Antibody substitutions against a Bacillota acyltransferase

An arginine sits on a strand of the target, acyl-ACP--UDP-N-acetylglucosamine O-acyltransferase from Bacillota, on a surface that mixes glutamates with hydrophobic side chains. The binder facing it is an antibody Fv. All structures and binding outcomes described here are computed, not measured.

Target sequence: MKEYEVVHEIFNQCSGNQMRDVFIEETEIADLEAYVTSRHQDKDFTFEREDLADGTVIYHVNTSGILQRYTFTEL

Starting antibody: VH: QVQLVQSGAEVKKPGASVKVSCKGSGYTFTNYIMHWVRQAPGQRLEWIGEIFVKYRYAKYNQKFKGRVTLTVDISASTAYMELSSLRSEDTAVYYCAREVDNIDLDIWGQGTLVTVSS VL: DVVMTQSPLSLPVTPGEPASISCRSSQSLVIGGVDNFLNWYLQKPGQSPQLLIYGISNRDSGVPDRFSGSGSGTDFTLKISRVEAEDVGVYYCMQSAFYPFTFGQGTKVEIK

Predicted starting complex, target first:
């Protein structure tokens, strides 16, 4: 288990909105993919992982046409 | 009228730091994400980073790791970009830009020329 | 980093004639079946960039309908159906699918 800062973003589907919905938490996580997949249980769920050079991990998620992003930064 | 007004031009020596300000007006400052982008002479635009104003949380282009800091003063509706350990290749016009929707940079500041020369 | 490649880099046009600008990414900009991470910006002489097209094909507020965007995946196009004198400047594509966000080299449109 490692401690992570998690930034969860939900992209807007409508033009002209102010910004993405954003939720930030700090929590211990053993498996980043499991953290993401456990929060999205519908059949239309897909995801792609992006690894940044500084060790930050990003999961790009699509659930029923709603794009979301999880950014994990080890604390 | 939505506006982003940036601080004036700066001349710096190599190794110094610069802090550029960007004051937003005509909108609710905390409801938006602020981006910073630069353009060196004759070069393409280059993304520096973004700050989620409400959370004071920034993400950075790894190219600038350890040299750039993005901050905000919410009470003054002002965003700041500080770049340290300046080099001659940091000579550029620095822009702030507001994000709407899905990373659509709809309003840009007028730009701040930073010149780094010995 | 995702490399964005524009062509042509210089585009002299006669007013009233069409113009077409190509932008190609080094990898697909589709994430989870969504392909709206390509924007176009115009930088008029002596000005800051301004948003022109977002999400590949959507005109920003106040942008004339002579501008249109199209494309998908790795290949994108901005078209100006009839170039006007006010359209001169440098056009940039930008991808926002992958960090860091990156711009094309720019296409300088000028009146010949």
């Amino acid at each position: 288990m490692k401690e992570y800062e998690v930034v969860h973003e939900i992209f807007n589907q409508c033009s002209g909105n102010q910004m993405r919905d954003v939720f930030i938490e700090e929590t211990e996580i053993a498996d980043l993919e499991a953290y993401v997949t456990s929060r999205h249980q519908d059949k239309d769920f897909t995801f792609e992982r992006e690894d940044l050079a500084d060790g930050t991990v990003i999961y790009h998620v699509n659930t029923s046409g709603i794009l979301q992003r999880y950014t994990f930064t080890e604390l | 009228q939505v506006q982003l007004v940036q601080s004036g031009a700066e001349v710096k020596k190599p190794g110094a730091s610069v802090k550029v300000s960007c004051k937003g007006s005509g909108y609710t400052f905390t409801n938006y994400i602020m981006h910073w982008v630069r353009q060196a002479p004759g070069q393409r635009l280059e993304w520096i980073g973004e700050i989620f104003v409400k959370y004071r949380y920034a993400k950075y282009n790894q190219k600038f790791k350890g040299r750039v800091t993005l901050t905000v003063d919410i009470s003054a509706s002002t965003a700041y970009m500080e770049l340290s350990s300046l080099r001659s290749e940091d000579t550029a016009v620095y822009y702030c830009a507001r994000e709407v929707d899905n990373i659509d940079l709809d309003i840009w500041g007028q730009g701040t020329l930073v010149t780094v020369s010995s | 980093d995702v490399v964005m490649t524009q062509s042509p880099l210089s585009l002299p046009v006669t007013p009233g004639e069409p113009a077409s600008i190509s932008c190609r990414s080094s990898q697909s900009l589709v994430i989870g079946g969504v392909d709206n991470f390509l924007n176009w910006y115009l930088q008029k002489p002596g000005q800051s960039p301004q948003l022109l097209i977002y999400g590949i094909s959507n005109r920003d507020s106040g942008v004339p309908d002579r501008f249109s965007g199209s494309g998908s995946g790795t290949d994108f196009t901005l078209k100006i159906s009839r170039v006007e004198a006010e359209d001169v400047g440098v056009y940039y594509c930008m991808q926002s699918a992958f960090y860091p966000f990156t711009f094309g080299q720019g296409t300088k449109v000028e009146i010949k």

Numbering runs sequentially along each chain and follows no antibody scheme. Antibody residues are marked heavy-chain or light-chain. The arginine, target R20, begins in salt bridges with heavy-chain E50 and E99. Each candidate is made from and compared with the template, the best design so far.

Is it true that light-chain Y99P would impair recognition of the target? Yes, predicted recognition suffers. The CDR-L3 tyrosine rests against target L52, I58 and R69, hydrogen-bonds to R69, and uses its backbone to bond to target E50. The proline candidate cannot be placed reliably, but losing both the ring and the backbone NH is a plausible cause.

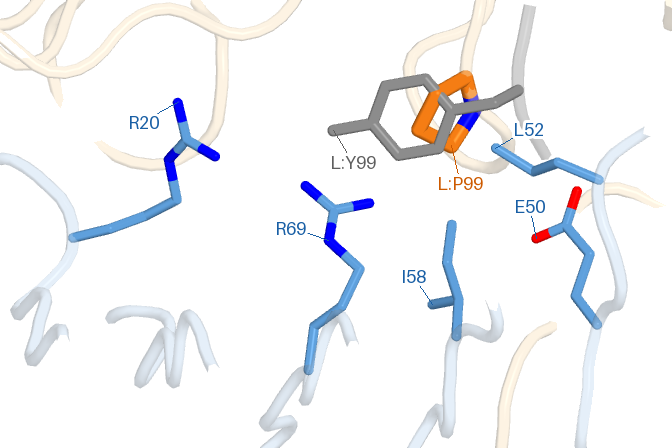
Light-chain Y99P, with the old side chain gray, the new one orange, and target R20, E50, L52, I58 and R69 blue. Dashes in these pictures mark polar contacts in a single prediction; a bond that most other predictions lack is treated as absent in the text.

What effect does light-chain F98Y have on binding? The predicted effect is neutral, so the template stays. In CDR-L3, either ring lies against target E50. Tyrosine adds a hydrogen bond to target E48 and contact with H60, which apparently bring little net benefit.

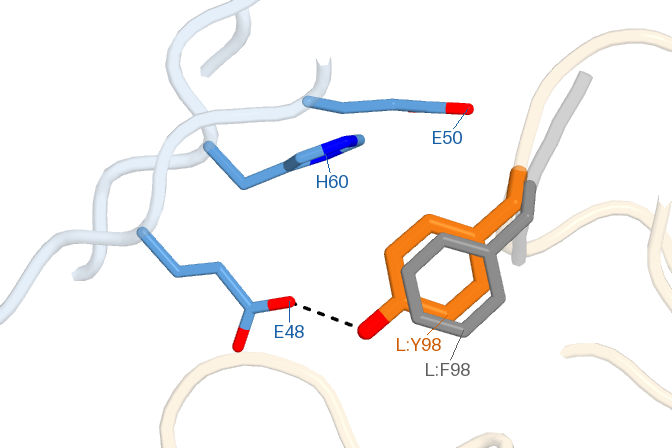
Light-chain F98Y beside target E48, E50 and H60.

How does heavy-chain Y55M compare with the template? It probably matches it in predicted binding and is not kept. Methionine preserves this CDR-H2 position's packing against target V22 and I24 but gives up a hydrogen bond to the V22 backbone, suggesting that the bond is dispensable.

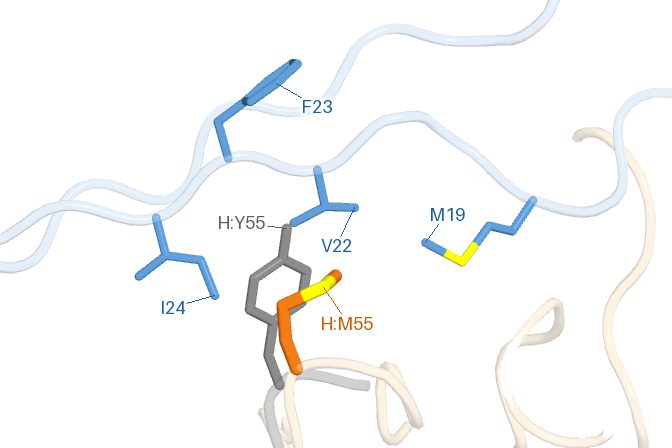
Heavy-chain Y55M near target M19, V22, F23 and I24.

How does predicted affinity respond to heavy-chain Y32G and E99Y with light-chain F98Y? It falls sharply. In the template, heavy-chain Y32 touches target Q18 and heavy-chain E99 pairs with R20. The candidate has no dependable bound structure. Since F98Y alone is neutral, suspicion falls on the heavy-chain substitutions, which remove a ring and a charge, though their shares cannot be separated.

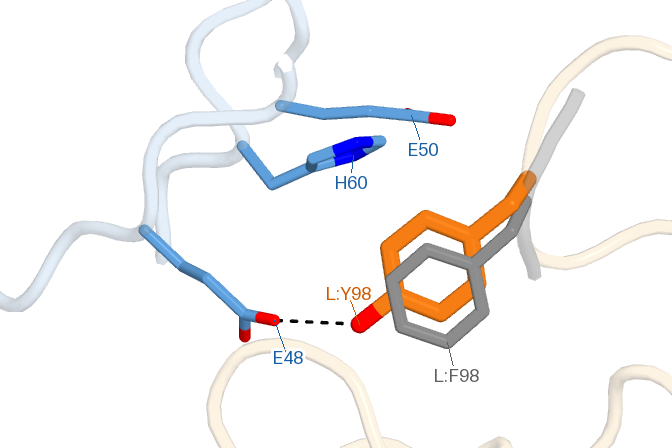
Light-chain F98Y with target E48, E50 and H60.

Would heavy-chain Y57V and I103L with light-chain G32S impair recognition? No, predicted recognition stays steady, and the template is unchanged. Valine in CDR-H2 still touches target I24 but loses the tyrosine's contacts with E5 and V7. Leucine maintains packing against target F11, and serine retains the backbone hydrogen bond to target N62. The group seems tolerated, although opposing effects could cancel.

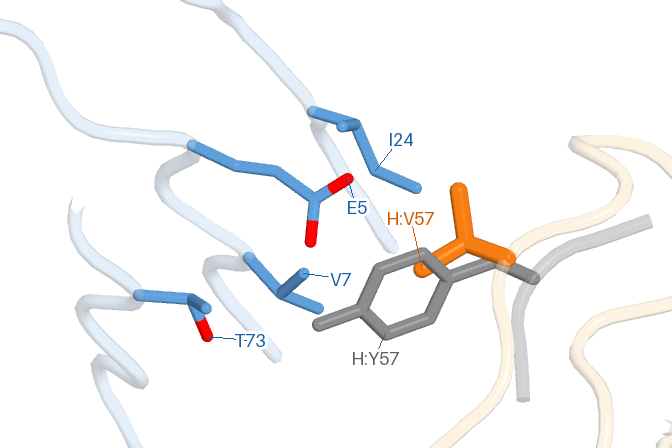
Heavy-chain Y57V near target E5, V7, I24 and T73.

What does light-chain F98R do to binding? Predicted binding improves, and this candidate becomes the template. Phenylalanine merely lies against target E50, whereas arginine keeps that contact and forms salt bridges with target E48 and E50. A long, positive side chain appears well suited to these neighbouring carboxylates. Light-chain I31 and V34 also gain contact with target L67.

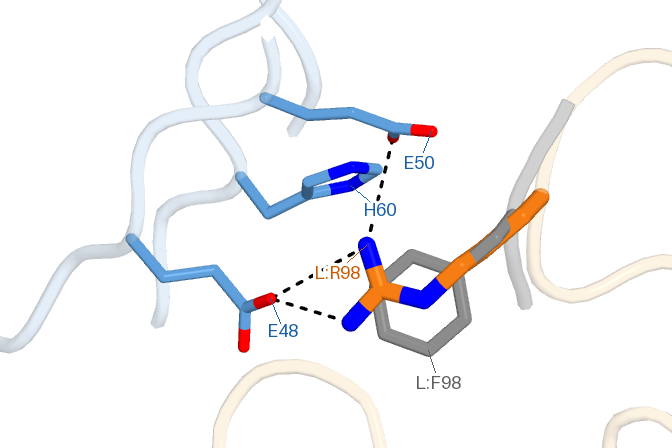
Light-chain F98R beside target E48, E50 and H60.

How does a candidate with heavy-chain I33V and N102E plus light-chain R98Y compare? It is predicted to underperform the template. Valine still meets target M19. Glutamate stays against target F11 but loses the asparagine's hydrogen bond to the N12 backbone. Tyrosine trades the arginine's salt bridges for a hydrogen bond to target E48. Either loss could matter, and this candidate cannot distinguish them.

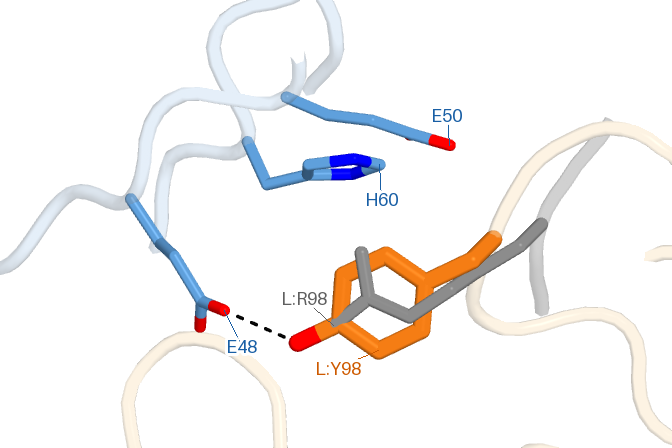
Light-chain R98Y beside target E48, E50 and H60.

What happens to predicted affinity with light-chain F37Y? It falls. The CDR-L1 phenylalanine sits against target F11 and L67, while tyrosine only grazes L67. Light-chain R98 also loses its salt bridge to target E50. The added hydroxyl may fit poorly in this hydrophobic patch and shift the nearby loops.

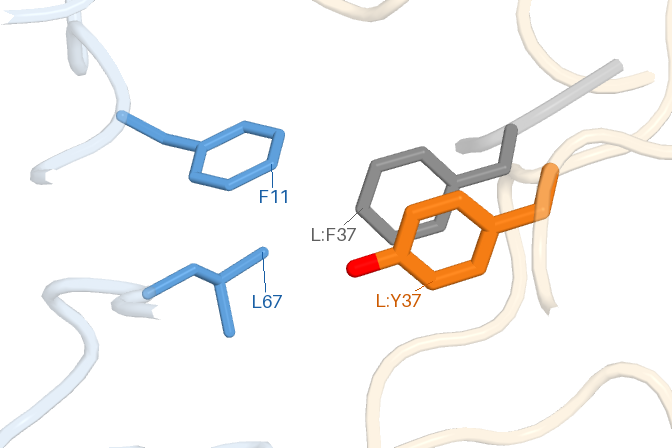
Light-chain F37Y with target F11 and L67.

Is it true that heavy-chain N31L and E99D with light-chain R98E would impair recognition? Yes, and the predicted loss is large. Leucine gives up the asparagine's contact with target Q18 and scarcely reaches M19, while aspartate keeps a salt bridge to target R20. The light-chain glutamate replaces salt bridges with a negative charge beside target E50. Repulsion is a reasonable suspect, but the other substitutions may contribute heavily.

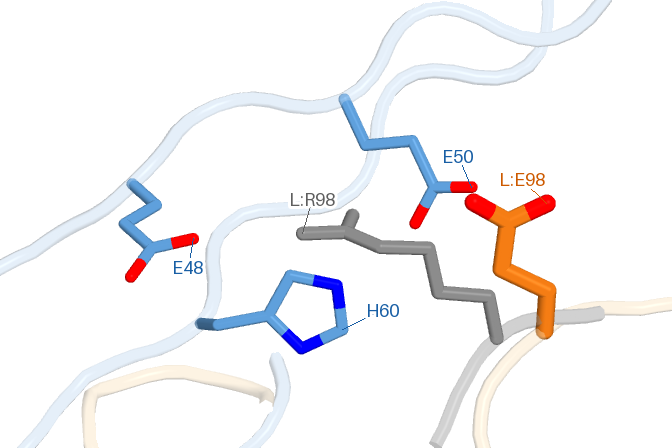
Light-chain R98E beside target E48, E50 and H60.

What is the effect of heavy-chain Y57V and N102L with light-chain V30Y? It is unfavourable: predicted binding suffers. Valine loses the hydrogen bond to target E5. Leucine touches target F11 and Q13 but gives up the bond to the N12 backbone, and light-chain position 30 only brushes target E48 either way. Heavy-chain N31 and Y32 also leave target Q18, so no single cause stands out.

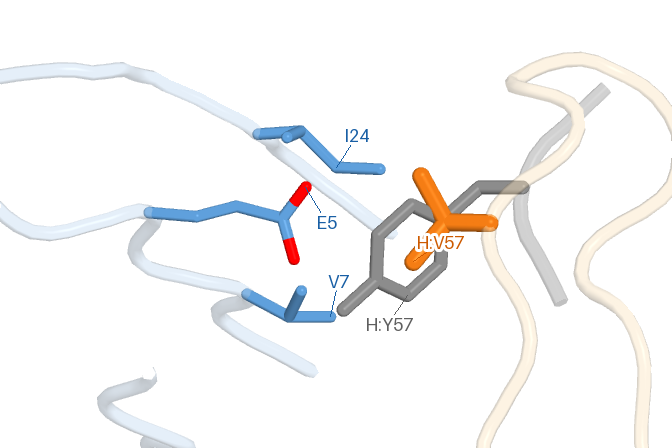
Heavy-chain Y57V near target E5, V7 and I24.

How does heavy-chain N102E alone fare against the template? It probably underperforms in predicted binding. This CDR-H3 residue still touches target F11, but a carboxylate cannot donate the hydrogen bond that asparagine makes to the N12 backbone. Neighbouring heavy-chain D101 also rearranges its contacts. The cost may come from placing a charge against an aromatic ring with nothing to offset the lost bond.

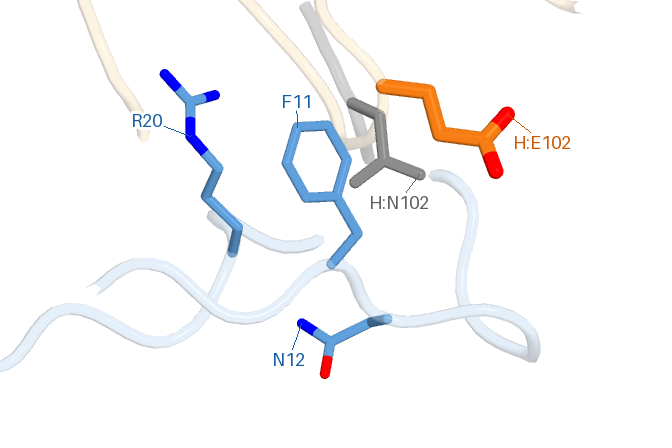
Heavy-chain N102E near target F11, N12 and R20.

How does light-chain G32L affect predicted affinity? It rises, and the substitution joins the template. Glycine in CDR-L1 offers only a backbone hydrogen bond to target N62. Leucine keeps it and nestles among target T46, F47, E48, H60, V61, N62 and L67. The gain probably comes from covering a surface that glycine leaves bare.

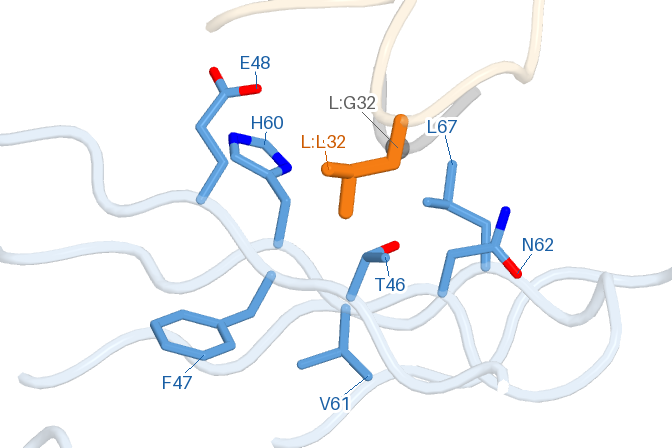
Light-chain G32L among target T46, F47, E48, H60, V61, N62 and L67.

Would heavy-chain Y57E impair recognition? No, predicted recognition is about the same, and the template keeps its tyrosine. Glutamate retains contact with target I24, loses V7, and replaces the hydrogen bond to target E5 with a nearby like charge. These contacts look poorer and do not explain the even result.

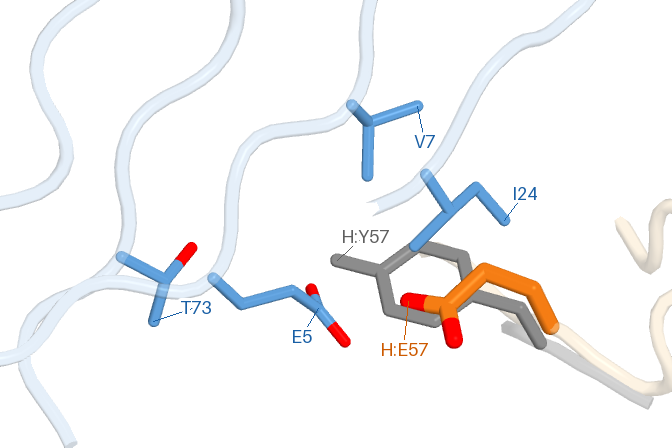
Heavy-chain Y57E near target E5, V7, I24 and T73.

What effect do heavy-chain Y55K, D101K and N102I have together? A favourable one: predicted binding improves, and all three enter the template. Heavy-chain K55 keeps contact with target I24 but leaves V22. Heavy-chain K101 rests against target Q18, giving up the aspartate's hydrogen bonds around target N12, G16, N17 and Q18. Heavy-chain I102 loses the bond to target N12 and lies against F11 and M19. That hydrophobic packing may outweigh the lost polar contacts, but no substitution can be credited individually.

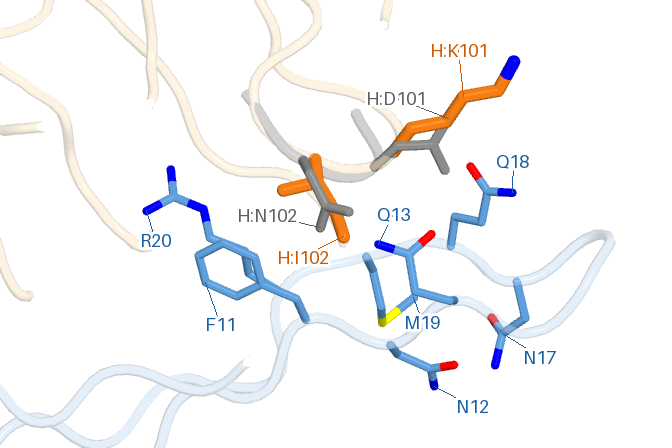
Heavy-chain D101K and N102I near target F11, N12, Q13, N17, Q18, M19 and R20.

How does heavy-chain E50K measure up to the template? It is expected to bind less well. The CDR-H2 glutamate forms a salt bridge with target R20 while lying near the like-charged E9. Lysine pairs with target E9 instead, but abandons R20 and approaches the positive R69. The original pairing appears to be worth more.

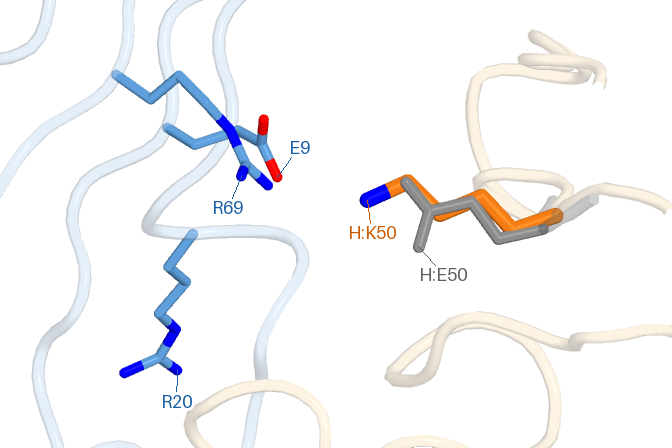
Heavy-chain E50K among target E9, R20 and R69.

What becomes of predicted affinity with light-chain R98Y alone? It falls. Tyrosine still lies against target E50, but the salt bridges to target E48 and E50 disappear. With this substitution isolated, the result supports positive charge, more than bulk, as the arginine's advantage.

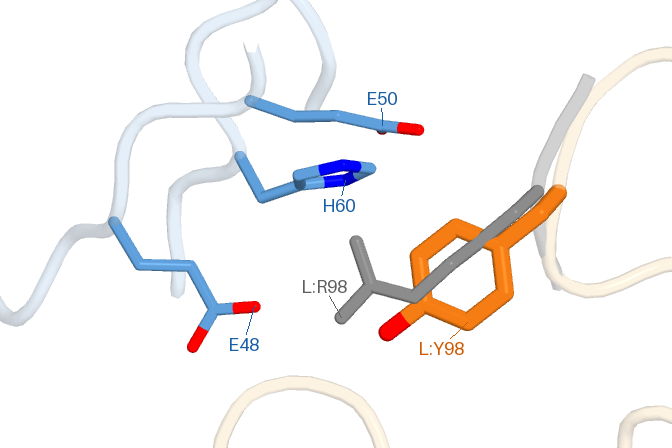
Light-chain R98Y with target E48, E50 and H60.

Is it true that heavy-chain E99D would impair recognition? Yes, the predicted damage is severe. Both acids form a salt bridge with target R20, so that contact alone does not explain it. However, heavy-chain K101 loses target Q18 and heavy-chain I102 loses target F11. Perhaps the shorter side chain reaches the arginine only by pulling CDR-H3 out of position.

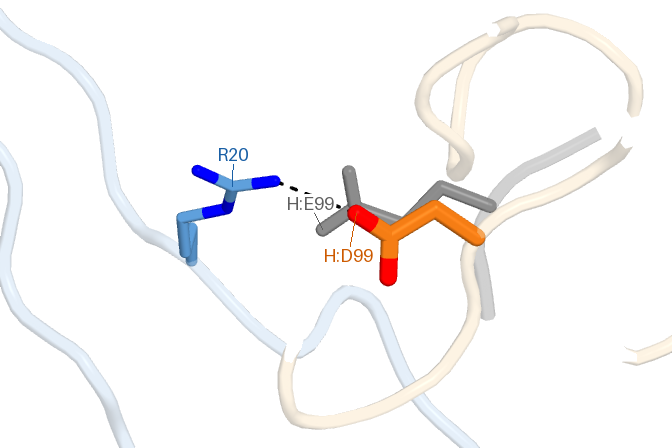
Heavy-chain E99D beside target R20.

What does heavy-chain F52Q do to binding? Predicted binding suffers, so the template stands. The CDR-H2 ring lies against target R20 and V22, whereas glutamine keeps only V22. Heavy-chain Y57 also loses its hydrogen bond to target E5. A broad, flat ring probably covers this surface better than a flexible amide.

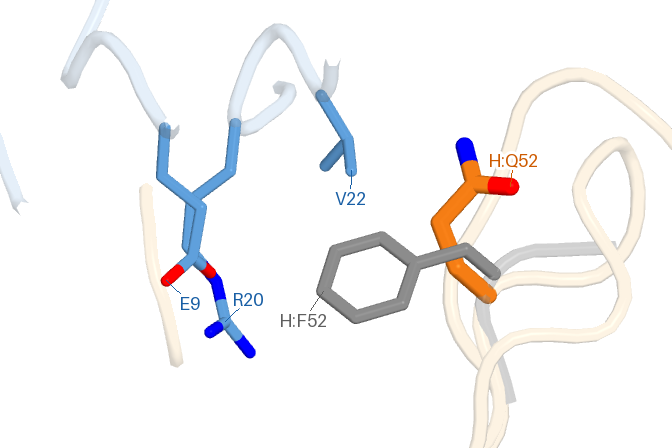
Heavy-chain F52Q near target E9, R20 and V22.

Which design comes out best overall? It carries light-chain G32L and F98R with heavy-chain Y55K, D101K and N102I. It is predicted to bind far better than the starting antibody, and its interface is modelled with confidence.

Final antibody: VH: QVQLVQSGAEVKKPGASVKVSCKGSGYTFTNYIMHWVRQAPGQRLEWIGEIFVKKRYAKYNQKFKGRVTLTVDISASTAYMELSSLRSEDTAVYYCAREVKIIDLDIWGQGTLVTVSS VL: DVVMTQSPLSLPVTPGEPASISCRSSQSLVILGVDNFLNWYLQKPGQSPQLLIYGISNRDSGVPDRFSGSGSGTDFTLKISRVEAEDVGVYYCMQSARYPFTFGQGTKVEIK

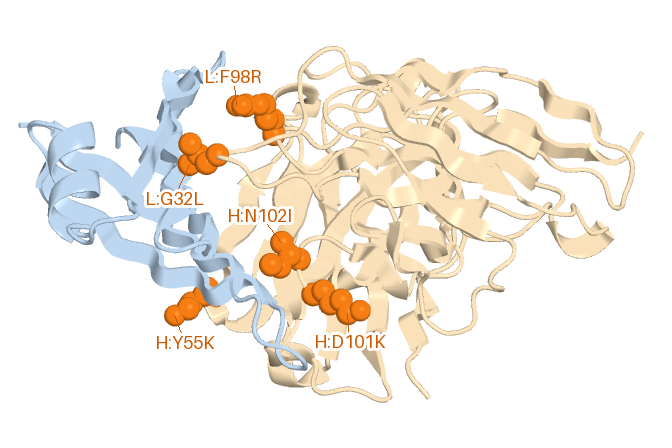
The whole final complex, with the target pale blue, the antibody pale orange, and side chains that differ from the start as orange spheres.

What does this target want from a binder? Around target R20, the predictions favour glutamates at heavy-chain 50 and 99 and an aromatic ring at heavy-chain 52. Length appears to matter at heavy-chain 99, where even aspartate fares far worse. On the light chain, they favour arginine at 98 facing target E48 and E50, leucine at 32 covering the surface near target H60 and L67, phenylalanine at 37 against target F11 and L67, and tyrosine at 99 beside target R69.

Isoleucine at heavy-chain 102, against target F11 and M19, is supported only in company with lysines at heavy-chain 55 and 101. Heavy-chain 55 and 57 look fairly tolerant. The predictions argue against glutamate at heavy-chain 102, lysine at heavy-chain 50, glutamine at heavy-chain 52, a hydroxyl on the light-chain 37 ring, proline at light-chain 99, and giving up the positive charge at light-chain 98.